# Edits to a nanobody against a chemoreceptor zinc-binding domain

A glutamate stands out on the helical face bound by the starting nanobody, offering a charged hydrogen-bond acceptor next to a strip of nonpolar side chains. The target is a chemoreceptor zinc-binding domain-containing protein from Cytophagales, possibly a single domain of it. All structures and all effects of sequence changes are inferred by computation, not measured.

Target: MSNELKQDFETATVKHLLFKSKLRSFLHGSNTDEAPIRDPEVCLLGQWIRNHGLPVYGQLRETQQLDRQHRLVHQVASRLMDLKLAGRSEEALAGFAEIEAVSEKIVLLLQTMQQKLRNGA

Starting nanobody: QVQLVESGGGLVQAGGSLRLSCVVSGSISSNNIIGWYRQAPGKQRELVAAITSSGGTIYVDSVKGRFTISKDNAKKTVYLQMNSLKPEDTADYFCNLFNIDDPGDRVWGQGTQVTVSS

Predicted starting complex, target first:
């Protein structure tokens, strides 16, 4: 229940925010490594989901939903990056709204998981 | 109103160590994330490490095992211990604070320069 649980979910949330920041930077022309943005298995949150979230919290329905939304956000990100590289930067930036929508679900799922585990799940 | 003041930068030879300090003035909430970022010439500012109010830490791969972020709540100070420094660590280092519930509203310090010579 402890501080350890709070640390887990706070760092998972920050890992997601790092993904969003990198994607936004790429869409604005930054020369950054594409792999953590495109590949959910390279992403810091993705590593957490695979190595910790699913093994430790996988009985929660929200953990499975988190995995699905996380994979979806990377699919959207990859599409936006392709648009940027194809010279369609305005479309790519407009599509960031979809990233924000999925990201909101990811953060809510992390919060819900923490609340359920704090309450003795 | 929160303000951040960095210190501890300087010139150091490769393989050396530096400890950066970020002193926070004002109130720190339980939802605040404090991090160190760096910006090399011609590059965008990038995260190096972050620490949560509960003490959880995050590091980017390029510094894992060499850098340690820590905090002293009594002094309202966040530290970045940088060991085994490399020339590619040369950058302006910035302290940052944001609330996890409003991650777009960020407070930045003025920065401290770290130069690692070969």
């Amino acid at each position: 229940m402890s501080n350890e649980l709070k640390q887990d979910f706070e760092t998972a949330t920050v890992k997601h925010l790092l993904f969003k920041s990198k994607l936004r930077s790429f869409l604005h022309g930054s020369n950054t490594d594409e792999a953590p943005i495109r590949d959910p298995e390279v992403c810091l949150l993705g590593q957490w989901i695979r190595n910790h979230g699913l093994p430790v919290y996988g009985q929660l329905r929200e953990t499975q939903q988190l995995d699905r939304q996380h994979r979806l956000v990377h699919q959207v990100a990859s599409r936006l990056m392709d648009l940027k590289l194809a010279g369609r930067s305005e479309e790519a930036l407009a599509g960031f709204a979809e990233i924000e929508a999925v990201s909101e679900k990811i953060v809510l799922l992390l919060q819900t998981m923490q609340q359920k585990l704090r309450n003795g799940a | 109103q929160v303000q951040l003041v960095e210190s501890g930068g300087g010139l150091v030879q490769a393989g050396g160590s530096l400890r950066l300090s970020c002193v926070v003035s004002g109130s720190i909430s339980s939802n605040n994330i404090i991090g160190w970022y760096r910006q090399a010439p011609g590059k965008q500012r990038e995260l190096v490490a972050a620490i949560t109010s509960s003490g959880g830490t995050i590091y980017v791969d390029s510094v894992k095992g060499r850098f340690t972020i820590s905090k002293d709540n009594a002094k309202k100070t966040v530290y970045l211990q940088m060991n085994s420094l490399k020339p590619e660590d040369t950058a302006d280092y910035f302290c940052n604070l944001f609330n996890i519930d409003d991650p777009g509203d960020r407070v930045w310090g003025q920065g401290t320069q770290v130069t690692v010579s070969s």

Numbering runs sequentially along each chain and follows no antibody scheme. The glutamate is target Glu10, which accepts hydrogen bonds from Thr52 and Ser54 in the binder's CDR2 loop. Ile33 in CDR1 rests on target Val14, and framework Leu47 on target Leu18. In CDR3, Phe98 meets target Leu17 and Ile100 meets target Thr13. Every edit is to the binder, and each trial is compared with the baseline, the best design so far.

(1) Ile33Leu + Ser54Tyr + Phe98Tyr. Predicted affinity for the target: greatly worsened. No reliable pose emerges, so only the old contacts can guide an explanation. Ser54 sits against target Lys6 and Gln7 while bonding to Glu10, and a tyrosine ring may be too large for that space. The other edits reshape the contact with target Val14 and add a hydroxyl near target Leu17, so any of the three could be responsible.

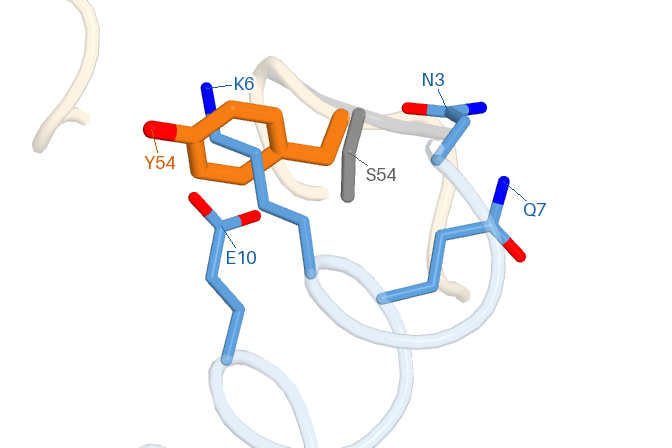
Ser54Tyr laid onto the earlier pose near target Lys6, Gln7 and Glu10, with the old side chain gray, the new one orange and target residues blue. Dashes in these pictures mark polar contacts in a single prediction; the discussion ignores those that don't recur across predictions.

(2) After Gly55Glu + Ile58Leu, the predicted affinity is much lower. The model cannot place this variant with confidence. In CDR2, Gly55 only grazes target Gln7, while Ile58 lies across target Thr11, Val14 and Lys15. Glutamate may restrict a turn that needs glycine's flexibility, or bring unwelcome charge near target Glu10. Leucine stays nonpolar but branches differently, and its share of the loss is unknown.

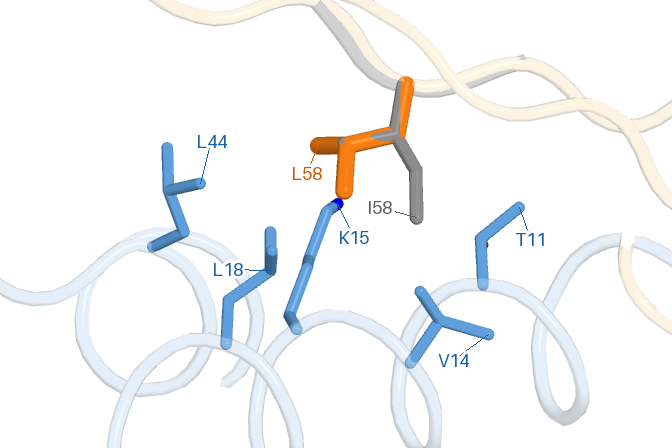
Ile58Leu laid onto the earlier pose near target Thr11, Val14, Lys15 and Leu18.

(3) Our calculations indicate that Ser30Lys + Ser53Gly + Ser54Gln strongly disfavors complex formation. No dependable binding geometry remains. Ser30 in CDR1 and Ser53 in CDR2 both sit at the fringe of target Lys6 and Glu10. A new lysine could repel Lys6, and glutamine, though polar, may be too long to reproduce the bond from Ser54 to Glu10.

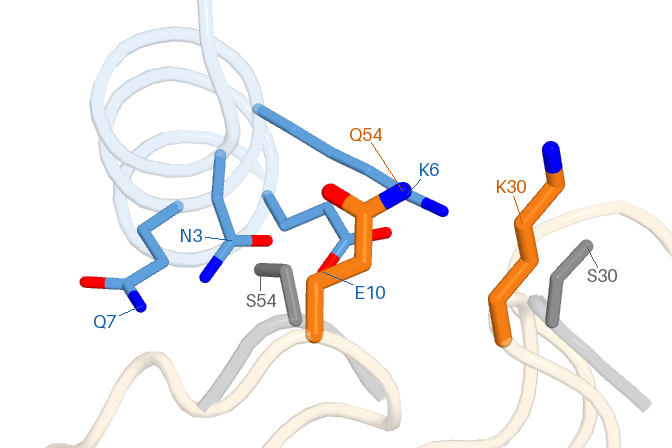
Ser54Gln and Ser30Lys laid onto the earlier pose near target Lys6, Gln7 and Glu10.

(4) The Gly56Gln + Phe98Trp + Asp101Leu variant is expected to lose much of its affinity. Its placement on the target is uncertain. Gly56 in CDR2 lightly touches target Gln7 and Thr11, and Asp101 in CDR3 brushes target Gln111. Of the three positions, only Phe98 makes a firm contact, with target Leu17. The larger tryptophan may crowd that spot, though its effect is not isolated.

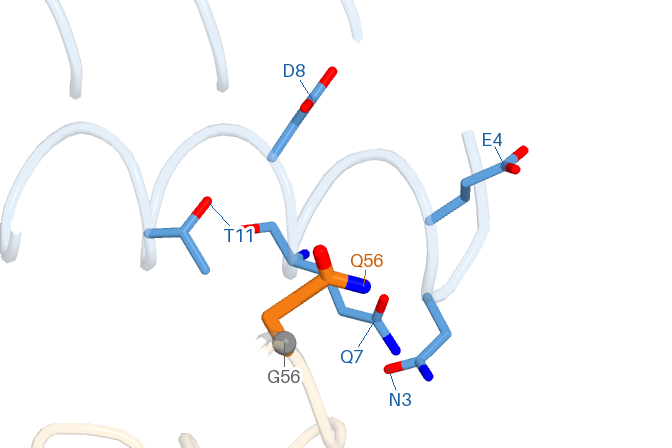
Gly56Gln laid onto the earlier pose near target Gln7, Asp8 and Thr11.

(5) Ser53Asn + Ser54Asp. Predicted affinity: sharply worsened. The prediction settles on no clear pose. Aspartate replaces the hydroxyl that donates a hydrogen bond to target Glu10 with a carboxylate, which normally cannot donate one and carries the same charge as Glu10. This is a plausible cause, although the bulkier asparagine next door may contribute.

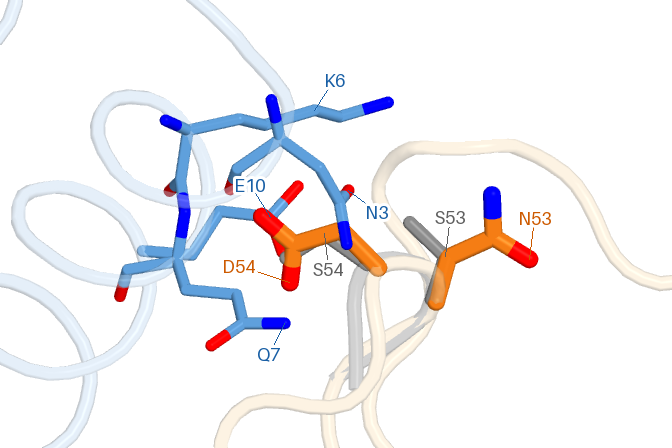
Ser54Asp and Ser53Asn laid onto the earlier pose near target Lys6, Gln7 and Glu10.

(6) After Ser30Asp + Gly56Ser + Pro103Val, the modelled affinity is far lower. The variant lacks a trustworthy pose. All three original residues are peripheral: Ser30 near target Lys6 and Glu10, Gly56 near Gln7 and Thr11, and CDR3's Pro103 near Leu17. Such faint contacts do not explain the loss, and the original design remains the baseline.

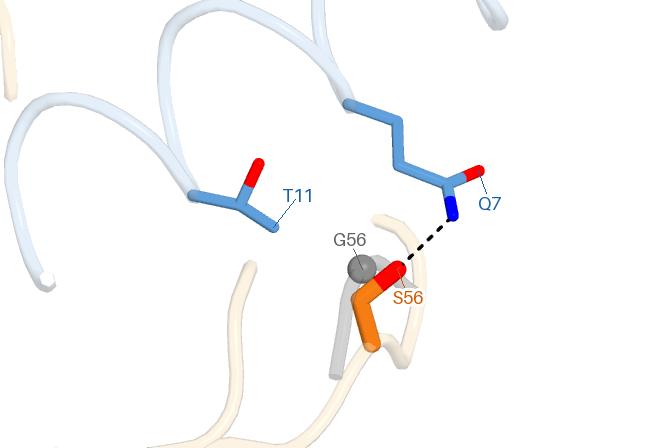
Gly56Ser beside target Gln7 and Thr11.

(7) Calculations indicate that Ser30Tyr + Thr52Ile + Ser53Tyr heavily disfavors the complex. Again the binder cannot be positioned reliably. Isoleucine keeps the branched shape of Thr52 but lacks a hydroxyl to offer target Glu10. Two aromatic rings also arrive where small serines bordered target Lys6 and Glu10, so both lost bonding and crowding are possible.

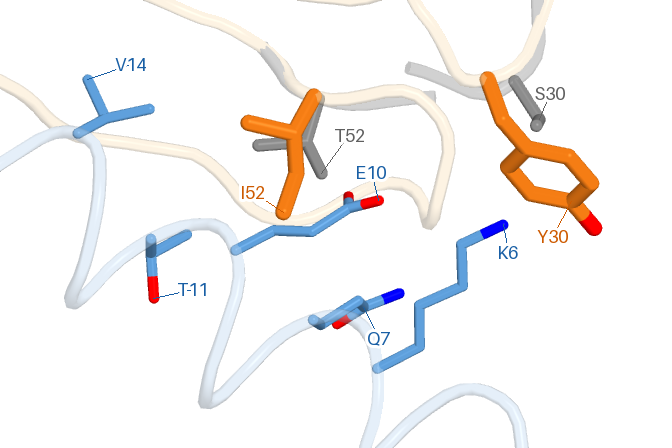
Ser30Tyr and Thr52Ile laid onto the earlier pose near target Lys6, Glu10 and Val14.

(8) The Gly56Val + Ile100Leu + Asp101Phe variant is predicted to gain affinity. Val56 lies against target Gln7 and Thr11, which glycine hardly reached. Leu100 keeps target Thr13 and adds Gln111, and Phe101 makes firm contact with Gln111 too. Nonpolar side chains can cover the carbon portions of these polar residues, which may account for the gain.

The pose also shifts. Binder Leu47 reaches target Ser21, Ser53 bonds to target Lys6, and Ser54 adds a backbone hydrogen bond to target Glu10, while Ile58 leaves target Thr11. No single edit can take the credit, and all three enter the baseline.

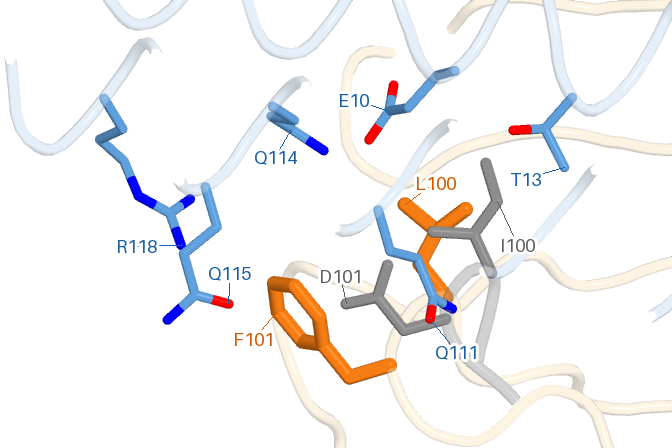
Ile100Leu and Asp101Phe near target Thr13, Gln111 and Gln114, with the old binder laid onto the new pose.

(9) Ile33Thr + Ser53Phe + Ser54Phe. Predicted affinity: worsened. The binder adopts a different pose, in which none of the edited residues holds a consistent contact. In the baseline, Ile33 rests on target Thr13, both serines bond to target Glu10, and Ser53 also bonds to target Lys6. Phenylalanine side chains cannot supply these bonds, which may explain the move.

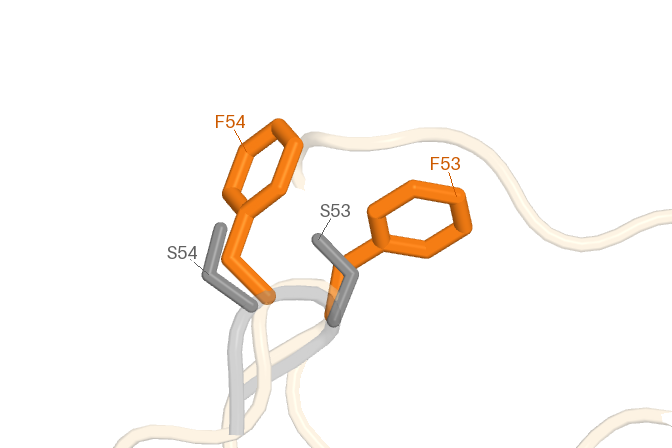
Ser54Phe and Ser53Phe, with the old binder laid onto the new pose and no target residue close enough to draw.

(10) After Asp102Asn + Pro103Leu, the computed affinity is much higher. In CDR3, Asp102 has no stable partner, and Asn102 only skims target Val107. Pro103 touches target Glu104, Val107 and Leu108, whereas Leu103 keeps just Val107. Nearby, Leu100 gains target Glu10 and Phe101 gains Val107. Ser54 loses its backbone bond to Glu10, Ile58 leaves target Leu18, and binder Arg106 no longer sits close to the like-charged target Lys20.

The contacts explain a gain this large only in part. Replacing proline may let the loop settle differently, and removing a negative charge may help near target Glu100 and Glu104. Both edits are carried forward.

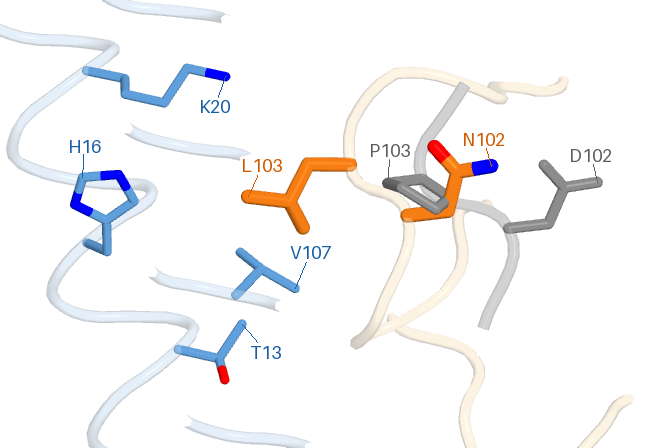
Pro103Leu and Asp102Asn near target Thr13, Lys20 and Val107, with the old binder laid onto the new pose.

(11) Our calculations indicate that Thr52Lys + Ile58Val + Phe98His strongly disfavors binding. No credible pose is found. Lysine complements the charge of target Glu10, but may be too long for the place where threonine bonds to it. Valine offers less surface to target Val14, and histidine brings polarity to target Leu17, so three established contacts are disturbed at once.

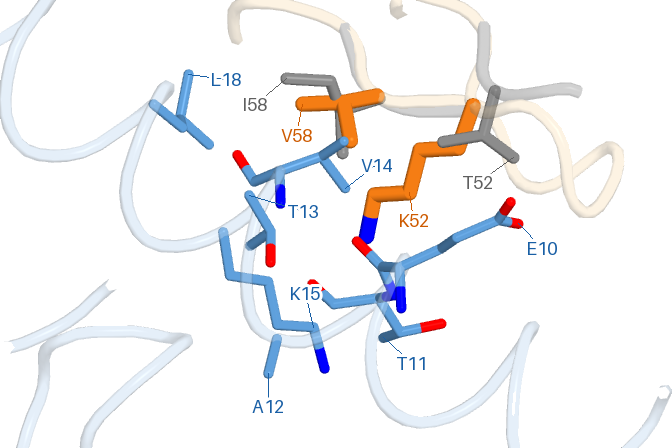
Thr52Lys and Ile58Val laid onto the earlier pose near target Glu10, Val14 and Leu18.

(12) The Ile33Val + Ser53Val + Ser54Gly variant is expected to lose a great deal of affinity. Its pose is unresolved. Ile33 only grazes target Thr13 and Val14 in this baseline, so the serines are the likelier cause. The replacements are small, yet both lack the hydroxyl used in bonding around target Lys6 and Glu10. Compactness alone does not appear to be enough.

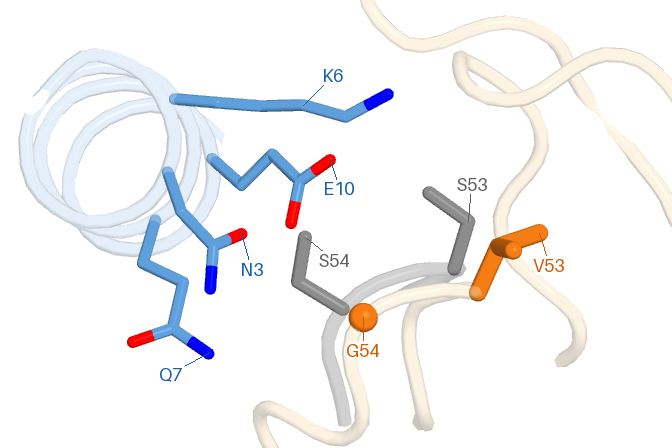
Ser54Gly and Ser53Val beside target Lys6, Gln7 and Glu10.

(13) Ile58Leu + Tyr59Arg + Arg106His. Modelled affinity: worsened. Leu58 keeps target Val14 and adds Leu18, and Ser54 regains its backbone bond to target Glu10. However, Arg59 in CDR2 and His106 in CDR3 lose their predecessors' light contacts with target Leu18 and Leu17, respectively, and Phe101 leaves target Val107. These mixed changes give no clear cause. Leucine at 58 can support a pose here, although it appears in two unfavorable variants.

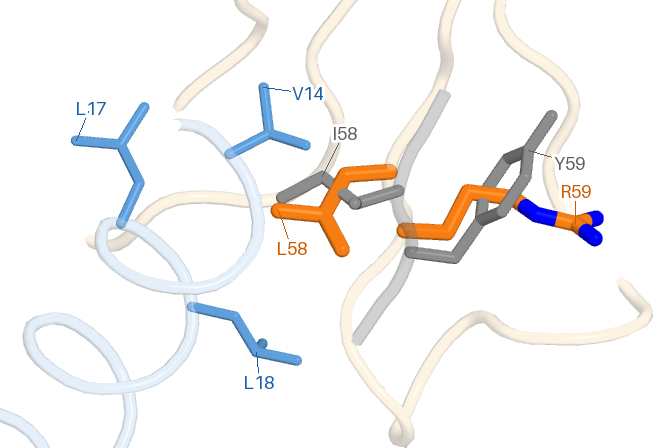
Ile58Leu and Tyr59Arg beside target Val14, Leu17 and Leu18.

(14) After Ser53Lys + Ser54Ala + Phe101Ile, the predicted affinity is far lower. The model finds no convincing arrangement. Alanine removes a hydroxyl that bonds to target Glu10, and lysine puts positive charge where Ser53 bonds to target Lys6. Isoleucine also replaces the ring spanning target Val107 and Gln111, so both ends of that contact surface may suffer.

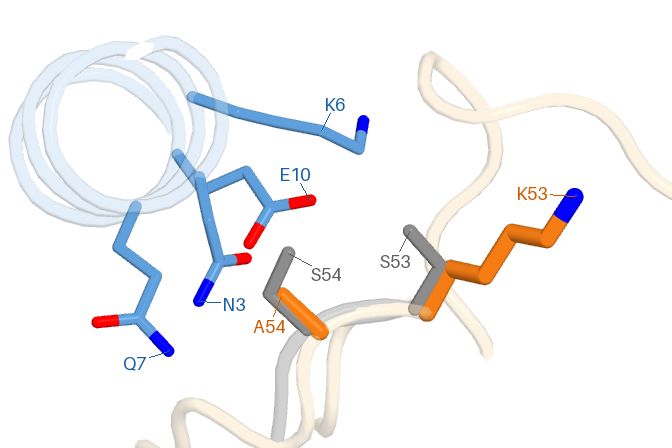
Ser54Ala and Ser53Lys laid onto the earlier pose near target Lys6, Gln7 and Glu10.

(15) Calculations indicate that Ser30Asp + Phe98Met + Gly104Arg favors complex formation. Asp30 keeps the backbone hydrogen bond to target Lys6 and now also lies against that residue. Flexible, nonpolar Met98 maintains the contact with target Leu17. In CDR3, Arg104 reaches target Glu100, where glycine had no lasting partner. Both new charges face opposite ones, which may help, though neither is modelled as a salt bridge.

Elsewhere, Ile33 gains target Val14 and Leu103 gains target Thr13 and Leu17, while Leu47 leaves Leu17 and Phe101 leaves target Val107. All three edits join the baseline. Ser30Asp also appears in trial 6, so that loss probably reflects its companion edits or the earlier background.

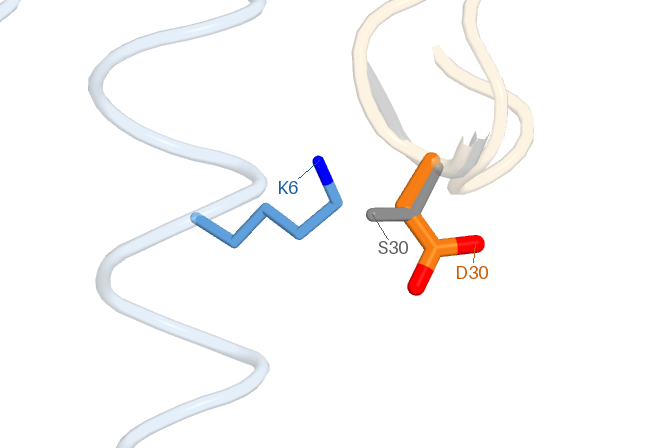
Ser30Asp beside target Lys6.

(16) The Phe101His + Asn102Pro variant is predicted to lose much of the baseline's affinity. His101 gives up the contact with target Gln111 and merely brushes target Glu104. Pro102 meets target Glu100, but Leu100 loses target Glu10, and Leu103 loses target Thr13 and Leu17. A more polar ring and a constrained backbone may together displace CDR3.

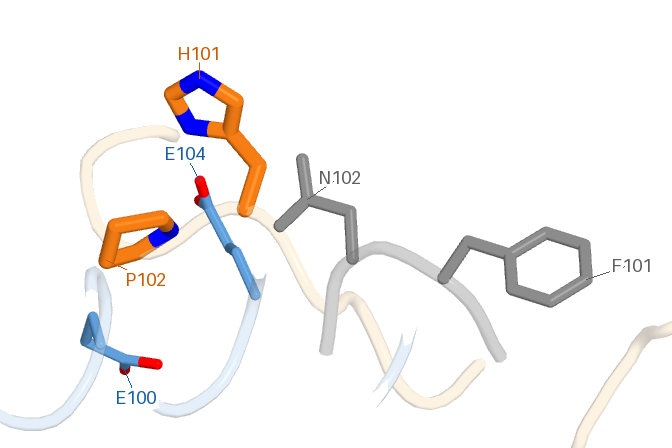
Phe101His and Asn102Pro near target Glu100 and Glu104, with the old binder laid onto the new pose.

The best design is that of trial 15, which has a confidently modelled interface and is predicted to bind far better than the start. It carries Ser30Asp + Gly56Val + Phe98Met + Ile100Leu + Asp101Phe + Asp102Asn + Pro103Leu + Gly104Arg.

Final nanobody: QVQLVESGGGLVQAGGSLRLSCVVSGSISDNNIIGWYRQAPGKQRELVAAITSSGVTIYVDSVKGRFTISKDNAKKTVYLQMNSLKPEDTADYFCNLMNLFNLRDRVWGQGTQVTVSS

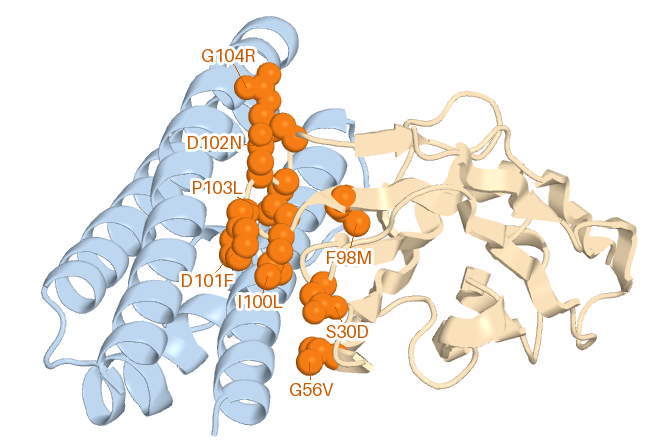
The final complex, with the target pale blue, the binder pale orange and side chains that differ from the start shown as orange spheres.

The predictions favor small hydroxyl side chains at binder positions 52, 53 and 54, bonding to target Glu10 and, from the two serines, to Lys6 and Gln7. Around this polar center they favor nonpolar packing: Val56 on target Gln7 and Thr11, Ile33 and Ile58 on Val14, Leu47 on Leu18 and Ser21, and Met98 on Leu17. Further along CDR3, they favor Leu100 on target Glu10 and Thr13, Phe101 on Gln111, and Leu103 across Thr13, Leu17 and Val107, with neutral Asn102 in between. At the edges, Asp30 faces target Lys6, Arg104 faces target Glu100, and framework Gln44 rests on target His28.

Every variant that replaces a residue from 52 to 54 is predicted to bind worse, whether the substitute is large, small or charged. Tyrosine, tryptophan or histidine at 98, replacement of Phe101, and proline at 102 also occur only in disfavored variants. Because edits always come in groups, these preferences are inferences from combinations, with the best support for keeping the hydroxyls around target Glu10.